# A minibinder against an HI0074-family nucleotidyltransferase substrate-binding protein

The target was a nucleotidyltransferase substrate-binding protein of the HI0074 family, from Bacteroidota.

Target sequence: MENLSEKRDKLNEAVQLCTIHCQRMSFAWEKIKIHFPLDREKYIRLKPEELSFFDQLIFRFSKLQDSMGGRLFPAILENLGEEVKRLPFIDRLVKLEELEIITSADDWILLRETRNIVTHEYPFITDEVIQGLNLLSKHYQLITEIWEEVENYIESRFGK

Starting binder sequence: NSYELRRAVIRFLLYALREAKAHVASSGDDDYYDYDDEESYRTVTILITEAFRRFLEEFIAQGASDEDIRIAIRTFRSFIRLFQ

Co-folded model of the target and the binder:
Amino acid sequence: MENLSEKRDKLNEAVQLCTIHCQRMSFAWEKIKIHFPLDREKYIRLKPEELSFFDQLIFRFSKLQDSMGGRLFPAILENLGEEVKRLPFIDRLVKLEELEIITSADDWILLRETRNIVTHEYPFITDEVIQGLNLLSKHYQLITEIWEEVENYIESRFGK
Amino acid sequence: NSYELRRAVIRFLLYALREAKAHVASSGDDDYYDYDDEESYRTVTILITEAFRRFLEEFIAQGASDEDIRIAIRTFRSFIRLFQ
Repeated sequence: MENLSEKRDKLNEAVQLCTIHCQRMSFAWEKIKIHFPLDREKYIRLKPEELSFFDQLIFRFSKLQDSMGGRLFPAILENLGEEVKRLPFIDRLVKLEELEIITSADDWILLRETRNIVTHEYPFITDEVIQGLNLLSKHYQLITEIWEEVENYIESRFGK
Repeated sequence: NSYELRRAVIRFLLYALREAKAHVASSGDDDYYDYDDEESYRTVTILITEAFRRFLEEFIAQGASDEDIRIAIRTFRSFIRLFQ
């Protein structure tokens, strides 16, 4: 079992990583949000620079989720004294919801499904991927809100 | 739309998961589900799968399109992977 200093270091590292992903995600979003709602004709007309910001958005949306789910959420639970090694991912989400650290486990699962739809075929653009990108644009606000809620919880609970 | 369908399926599966965990806990001598026990995980998976089958049968009976059925099944498979 790790000592409290090691658990706190894992938490702080996870916060730093999530912060970087969120900042770079938001930067890309600001460059391309005007193109939403997207359709196939709008996508085909995008310049290479604009496509690079779409790639950044998709990548950072995915990395923020992976970092929160795979590193941040377990680190929070460990710093609260929970034994996370024995919990499947879904049980970690339910516990975070029960502790009111996240508002809704189903919202998190929906974000993950949106990411999977987009990233499975991207950059090969199908109608499903276009629909997924438009859903991602709506879920951008949701993941940002979840990150802010979790960040505020961490600061309040551990940030002294 | 497909977002609302995926949300409905996920909400149902979370409910089914909680019910299955409560059932397994009451069948053992322990209130905790988070105990690392392969038989408990297998039993919960079976219960969720049976619940989803009933959900899907009702969904089909209500006239669900082939595309909506595919979305529901894909959502179920993604959910199960998160449970392991």

The site was a largely helical surface with an adjoining loop, Arg86 to Pro88. It combined hydrophobic side chains (Ile90, Ile109, Leu110, Leu135) with acidic ones (Asp91, Asp106, Asp107, Glu113). The 84-residue binder met it mainly through helices 1 and 3.

None of these binders was made or assayed, and all structures and binding effects are predictions. Each variant was built on and compared with the template, meaning the best design up to that point. Replacements always refer to the binder, and residues numbered above 84 belong to the target.

## The binder loop and helix 3

The variant p.Asp34Tyr + p.Tyr35Met + p.Asp36Tyr was neither favored nor disfavored by the calculation, and the template stayed. Binder Tyr36 gained packing against target Arg86, but position 34 lost its faint contact there, and Met35 only grazed Arg86, Leu87 and Asp91. These peripheral exchanges apparently added little.

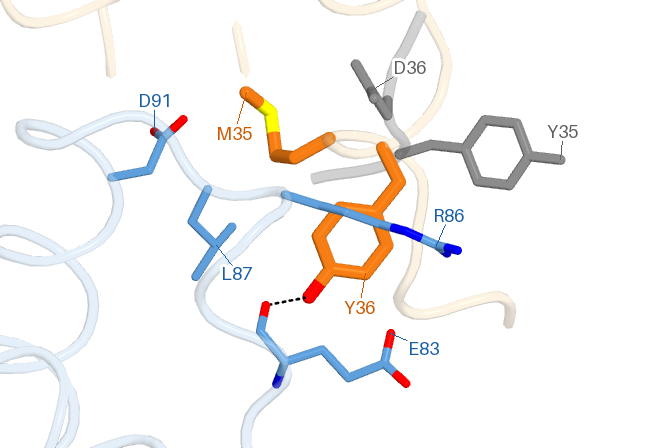
Binder p.Tyr35Met and p.Asp36Tyr near target Glu83, Arg86, Leu87 and Asp91, with old side chains in gray, new ones in orange and target residues in blue. Throughout, dashed lines are the polar contacts of just the one model drawn; the text counts only contacts that most of the models share.

The calculation disfavored p.Ser78Gln + p.Leu82Lys + p.Phe83Val and could not place it reliably on the target. In the template, Ser78 hydrogen-bonded to target Glu113, Phe83 rested on Ile90, and Leu82 nestled among Phe89, Ile90, Ile109 and Arg112. A charged lysine in that mostly hydrophobic niche was a plausible liability, though it was not tested alone.

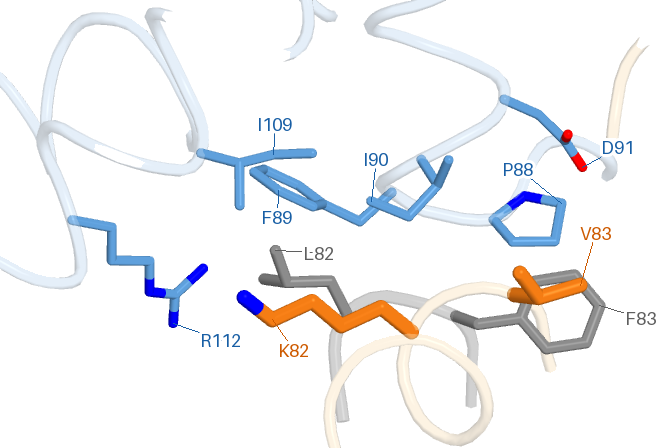
Binder p.Leu82Lys and p.Phe83Val beside target Pro88, Phe89, Ile90, Asp91, Ile109 and Arg112.

## Helix 1 and its neighbors

The pair p.Tyr3Phe + p.Leu17His was favored and became the template. Binder Tyr3 had lain against target Leu110, Leu135 and His139. Lacking the hydroxyl, Phe3 settled against Thr114, Ile117, Gln131, Gly132 and Leu135. His17 kept leucine's contact with Ile90 while adding a hydrogen bond to Asp91, and binder Arg6 gained a salt bridge to Glu128. Either replacement could have supplied the benefit.

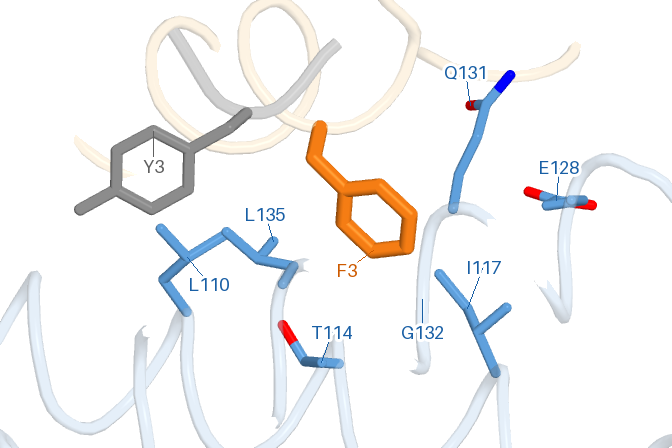
Binder p.Tyr3Phe among target Leu110, Thr114, Ile117, Glu128, Gln131, Gly132 and Leu135.

With p.Arg7Val + p.Arg74Lys, the design was strongly disfavored, and its position on the target became uncertain. Binder Arg7 had paired with target Asp107 and lain across Leu110, while Arg74 had paired with Glu128. Lysine preserved the charge at 74, so the likelier problem was valine, which is short, nonpolar and a modest helix former.

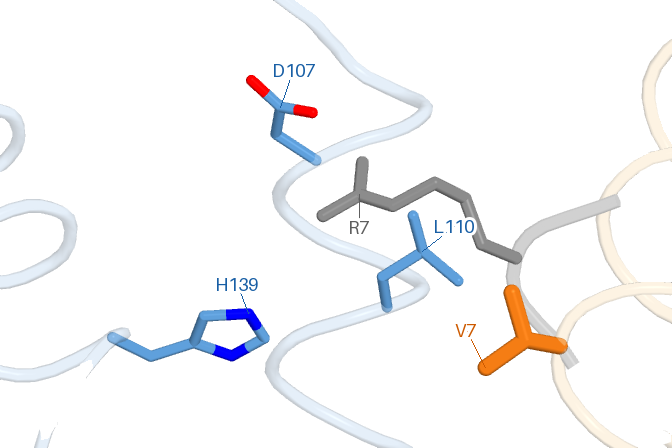
Binder p.Arg7Val near target Asp107, Leu110 and His139.

For p.Arg7Lys + p.Leu14Phe + p.Arg74Asp, the calculation was indifferent, leaving the template unchanged. Binder Lys7 retained the packing on Leu110 without the Asp107 salt bridge, and Asp74 lost the bridge to Glu128. The larger Phe14 reached Ile90 and Val94 in addition to Ala105, Asp106 and Ile109. Elsewhere, binder Arg6 paired with Glu113 and Leu82 lost contact with Ile109. Gains may have offset losses, but neither lost salt bridge seemed indispensable.

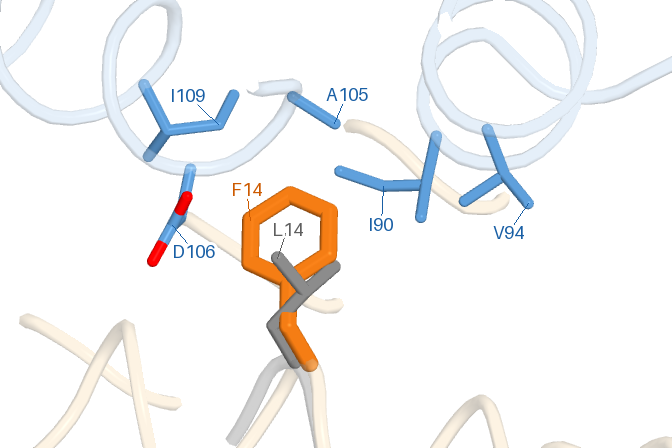
Binder p.Leu14Phe against target Ile90, Val94, Ala105, Asp106 and Ile109.

The variant p.Ile10Asn + p.Arg11Tyr was heavily disfavored, with no dependable model of the complex. Binder Ile10 had covered target Asp106, Ile109 and Leu110, and Arg11 had formed a salt bridge with Asp106. Putting a polar amide on that hydrophobic patch while removing the neighboring charge probably undermined the center of the interface.

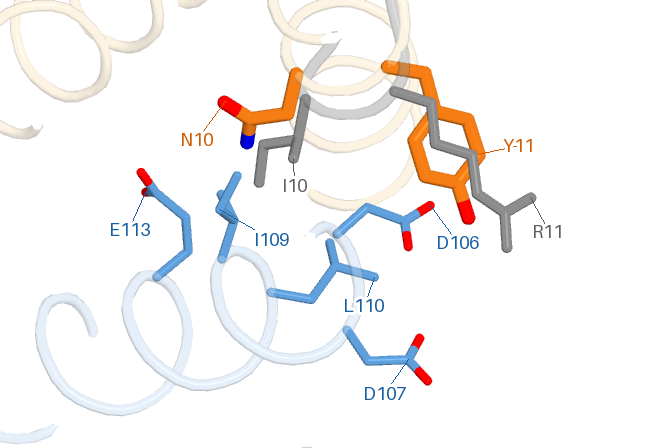
Binder p.Ile10Asn and p.Arg11Tyr facing target Asp106, Asp107, Ile109, Leu110 and Glu113.

Introducing p.Asn1Tyr + p.Arg6Tyr gave a disfavored variant. Where Asn1 had made no lasting contact, Tyr1 touched target Gln131 and hydrogen-bonded to Glu128. Tyr6 spread over Leu110, Glu113 and Ile117 but gave up arginine's salt bridge to Glu128, and binder Arg7 lost its packing on Leu110. The new ring may have competed with Arg7 for that surface.

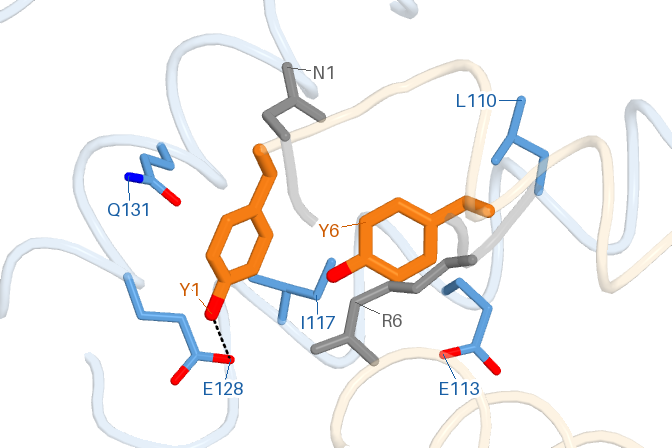
Binder p.Arg6Tyr and p.Asn1Tyr near target Leu110, Glu113, Ile117, Glu128 and Gln131.

The calculation strongly disfavored p.Phe3Leu + p.Arg7Trp and found no trustworthy binding orientation. Leucine offered less surface than Phe3 had presented to target Ile117 and Leu135. Tryptophan put a rigid, bulky ring where Arg7 had reached over Leu110 to Asp107. Together with the valine result, this suggested that position 7 needed a flexible side chain with a polar tip.

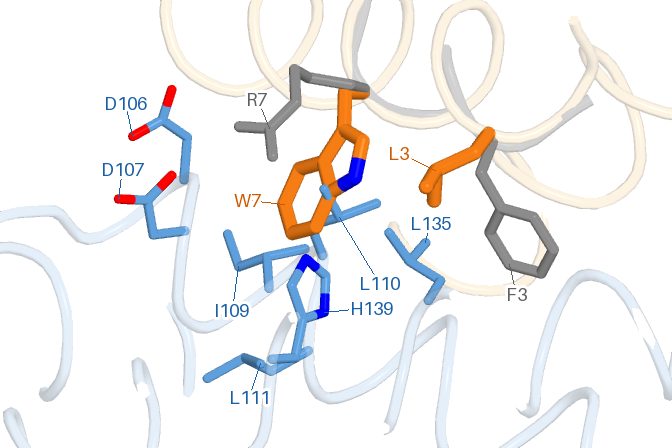
Binder p.Phe3Leu and p.Arg7Trp, overlaid on the template's pose, near target Asp106, Asp107, Ile109, Leu110, Leu111, Leu135 and His139.

## The His139 and Ile90 ends of the site

The triple replacement p.Phe3Glu + p.Tyr41Lys + p.Ser78Asn was favored and carried forward. Binder Glu3 gave up most of the ring's packing but stayed on target Leu135 and hydrogen-bonded to His139, a suitable partner for a carboxylate. Lys41 lost tyrosine's contact with Pro88, and Asn78 only brushed Glu113, to which serine had hydrogen-bonded. Binder Asp36 gained a salt bridge to Arg86, while Arg6 left Ile117 and Glu128. The new polar pairings may have outweighed these losses.

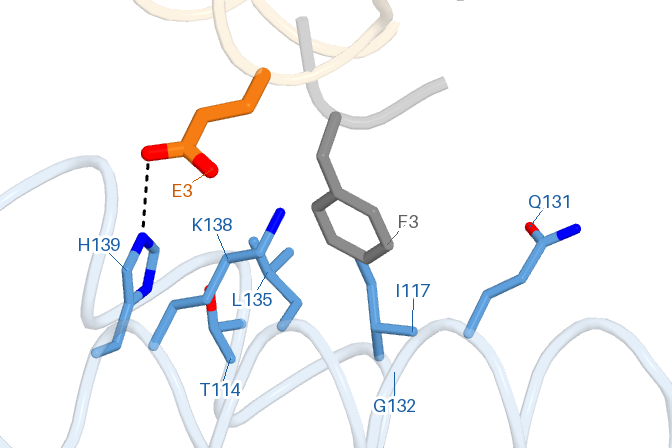
Binder p.Phe3Glu with target Thr114, Ile117, Gln131, Gly132, Leu135, Lys138 and His139.

Although chemically mild, p.Lys21Gln + p.Asp36Glu was strongly disfavored. Binder Gln21 reduced the salt bridge with target Asp91 to a hydrogen bond, whereas Glu36 still paired with Arg86. Binder Arg6 and Tyr35 picked up packing, but Leu14 lost Ile90 and Ala105, and Leu82 lost its backbone hydrogen bond to Ile90. Lys21 may therefore have helped hold this end of the binder in place.

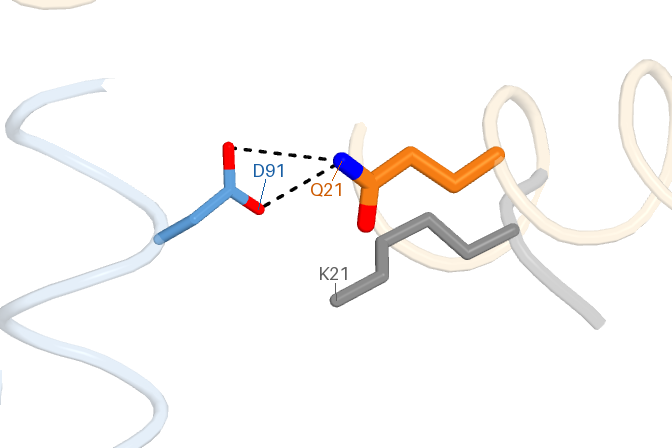
Binder p.Lys21Gln opposite target Asp91.

The variant p.Glu3His + p.Leu82Phe was disfavored by a wide margin and could not be positioned with confidence. It removed the carboxylate that had bonded to target His139 and enlarged binder residue 82, whose backbone had hydrogen-bonded to Phe89 and Ile90. Such bonds require a close approach, which a phenyl ring may have obstructed.

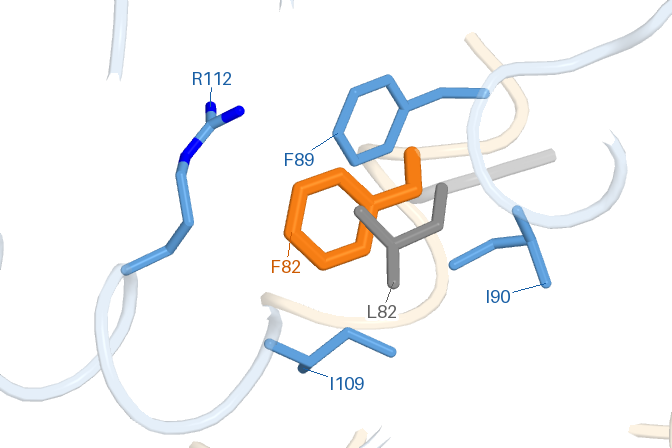
Binder p.Leu82Phe among target Phe89, Ile90, Ile109 and Arg112.

Restoring three starting residues with p.His17Leu + p.Lys41Tyr + p.Asn78Ser was strongly disfavored. Binder Tyr41 contacted target Pro88 and hydrogen-bonded to Asp91, but Leu17 lost histidine's bond to Asp91 and merely skimmed Ile90 and Val94. Position 78 remained marginal. Three other contacts disappeared: Leu14 with Ile90, Tyr35 with Asp91 and Asp36 with Arg86. Looser seating around Ile90 was a possible explanation.

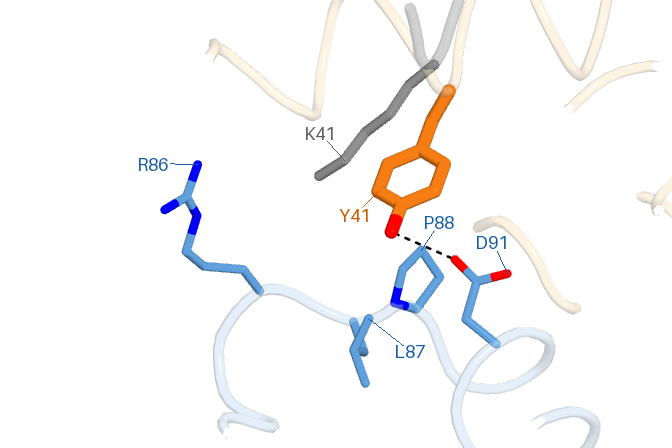
Binder p.Lys41Tyr near target Arg86, Leu87, Pro88 and Asp91.

The calculation favored p.Asp36Gly + p.Phe83Met, which became the template. Binder Gly36 surrendered the salt bridge to target Arg86, and Met83 lay on Ile90 as phenylalanine had. The contacts did not explain the gain, although a more adaptable loop or a better fit of flexible methionine was conceivable.

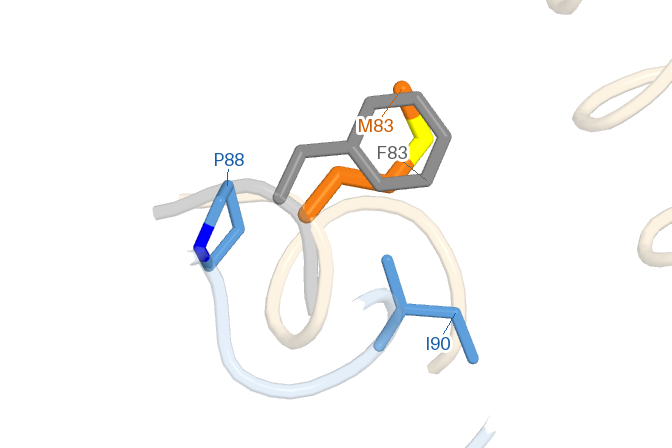
Binder p.Phe83Met beside target Pro88 and Ile90.

For p.Glu3Gly + p.Leu82Phe + p.Met83Leu, the outcome was strongly disfavored, with no reliable placement. Glycine removed the side chain that had bonded to target His139, and branched leucine replaced methionine on Ile90. Phe82 again fell under suspicion of crowding Phe89, Ile109 and Arg112, but both variants carrying it had also lost Glu3, so the causes could not be separated.

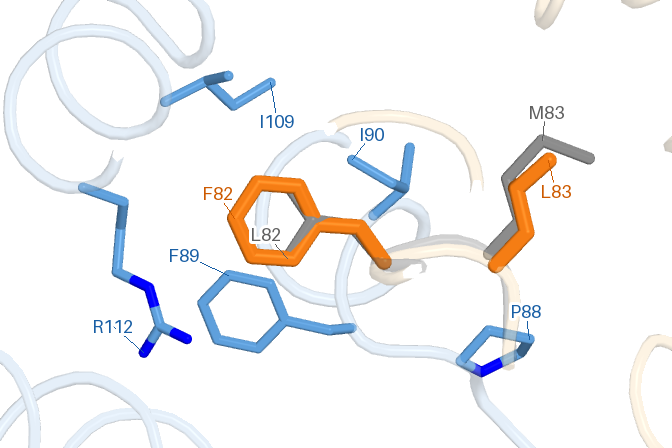
Binder p.Leu82Phe and p.Met83Leu with target Pro88, Phe89, Ile90, Ile109 and Arg112.

## The acidic residues around Leu110

The pair p.Arg7Gln + p.Arg11Met came out level with the template and was not retained. Binder Gln7 replaced salt bridges to target Asp106 and Asp107 with hydrogen bonds and still covered Leu110. Met11 kept the packing on Asp106 without a charge. Binder Asn78 engaged Glu113 as Arg6 released it. Reach and packing thus seemed more important here than positive charge.

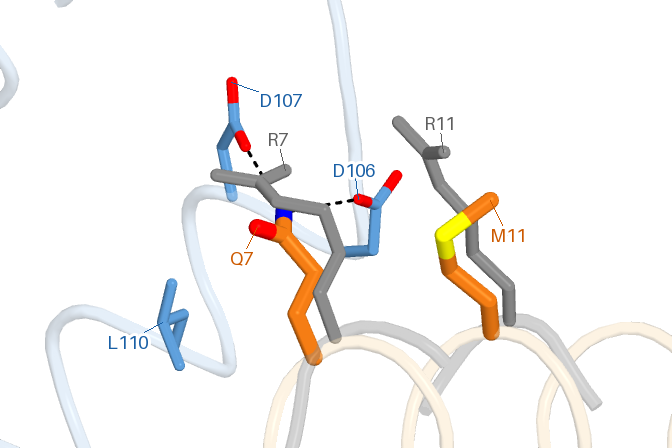
Binder p.Arg7Gln and p.Arg11Met facing target Asp106, Asp107 and Leu110.

The variant p.Glu3Asp + p.Thr75Val was favored by the calculation and adopted as the template. The shorter binder Asp3 kept the hydrogen bond to target His139 and added packing on Leu110 and Leu135. Val75, with a methyl in place of threonine's hydroxyl, turned a glancing contact with Glu113 into steady packing. Binder Asn78 also hydrogen-bonded to Glu113, while Arg6 lost its salt bridge there. A closer fit at either position could have contributed.

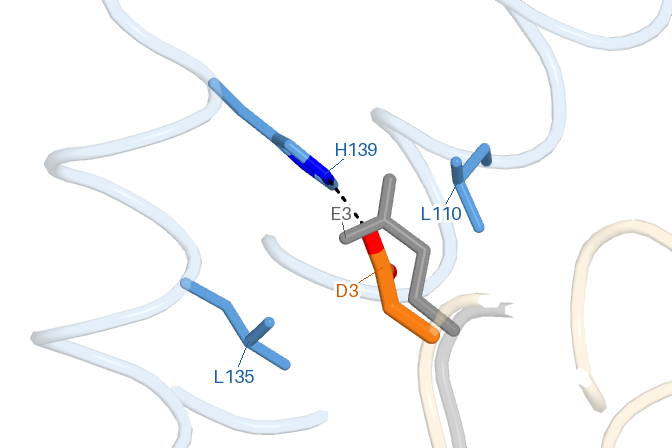
Binder p.Glu3Asp beside target Leu110, Leu135 and His139.

With p.Ser2Thr + p.Asp3Glu, the calculation showed no clear preference, and the template stood. Neither side chain at binder position 2 engaged the target, and Glu3 reproduced the contacts of Asp3 with Leu110, Leu135 and His139. Either acid appeared to serve, which hinted that Val75 had mattered more in the preceding gain.

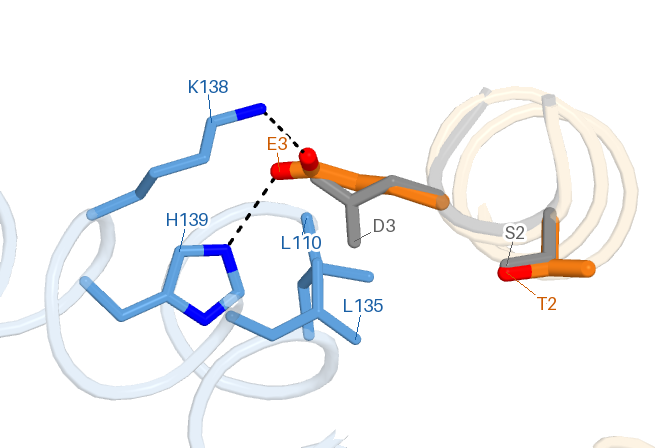
Binder p.Asp3Glu and p.Ser2Thr near target Leu110, Leu135, Lys138 and His139.

## The whole interface

The best design carried p.Tyr3Asp + p.Leu17His + p.Asp36Gly + p.Tyr41Lys + p.Thr75Val + p.Ser78Asn + p.Phe83Met. The calculation strongly favored it over the starting binder and modeled its interface with confidence.

Final binder sequence: NSDELRRAVIRFLLYAHREAKAHVASSGDDDYYDYGDEESKRTVTILITEAFRRFLEEFIAQGASDEDIRIAIRVFRNFIRLMQ

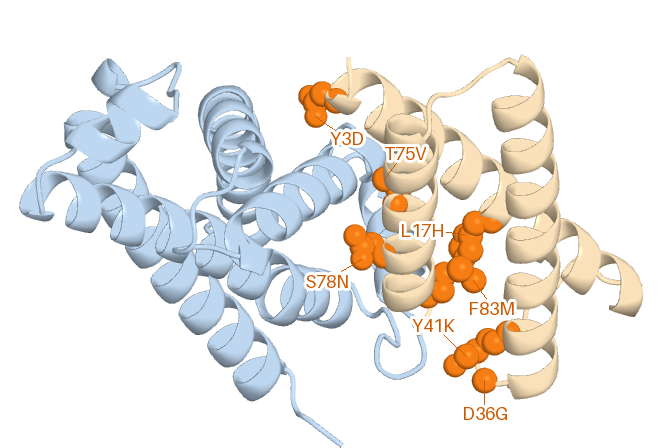
The final complex, with the target in pale blue, the binder in pale orange and side chains that differ from the start as orange spheres.

The predictions favored a hydrophobic core of binder Ile10, Leu14, Phe79 and Leu82 over target Ile90, Ile109 and Leu110, with the backbone of Leu82 bonded to Phe89 and Ile90. Phenylalanine was tolerated at 14, and methionine suited 83. Around this core they favored aspartate or glutamate at 3 toward His139, histidine at 17 on Ile90, lysine at 21 toward Asp91, and Val75 with Asn78 against Glu113. Facing Asp106 and Asp107, long, flexible side chains served best: arginine, lysine or glutamine at 7, and arginine or methionine at 11.

The replacements to avoid, all judged in combination with others, were valine or tryptophan at 7, asparagine at 10 with tyrosine at 11, glutamine at 21, and lysine or phenylalanine at 82. Adding tyrosines at the rim created contacts but brought no predicted gain in binding.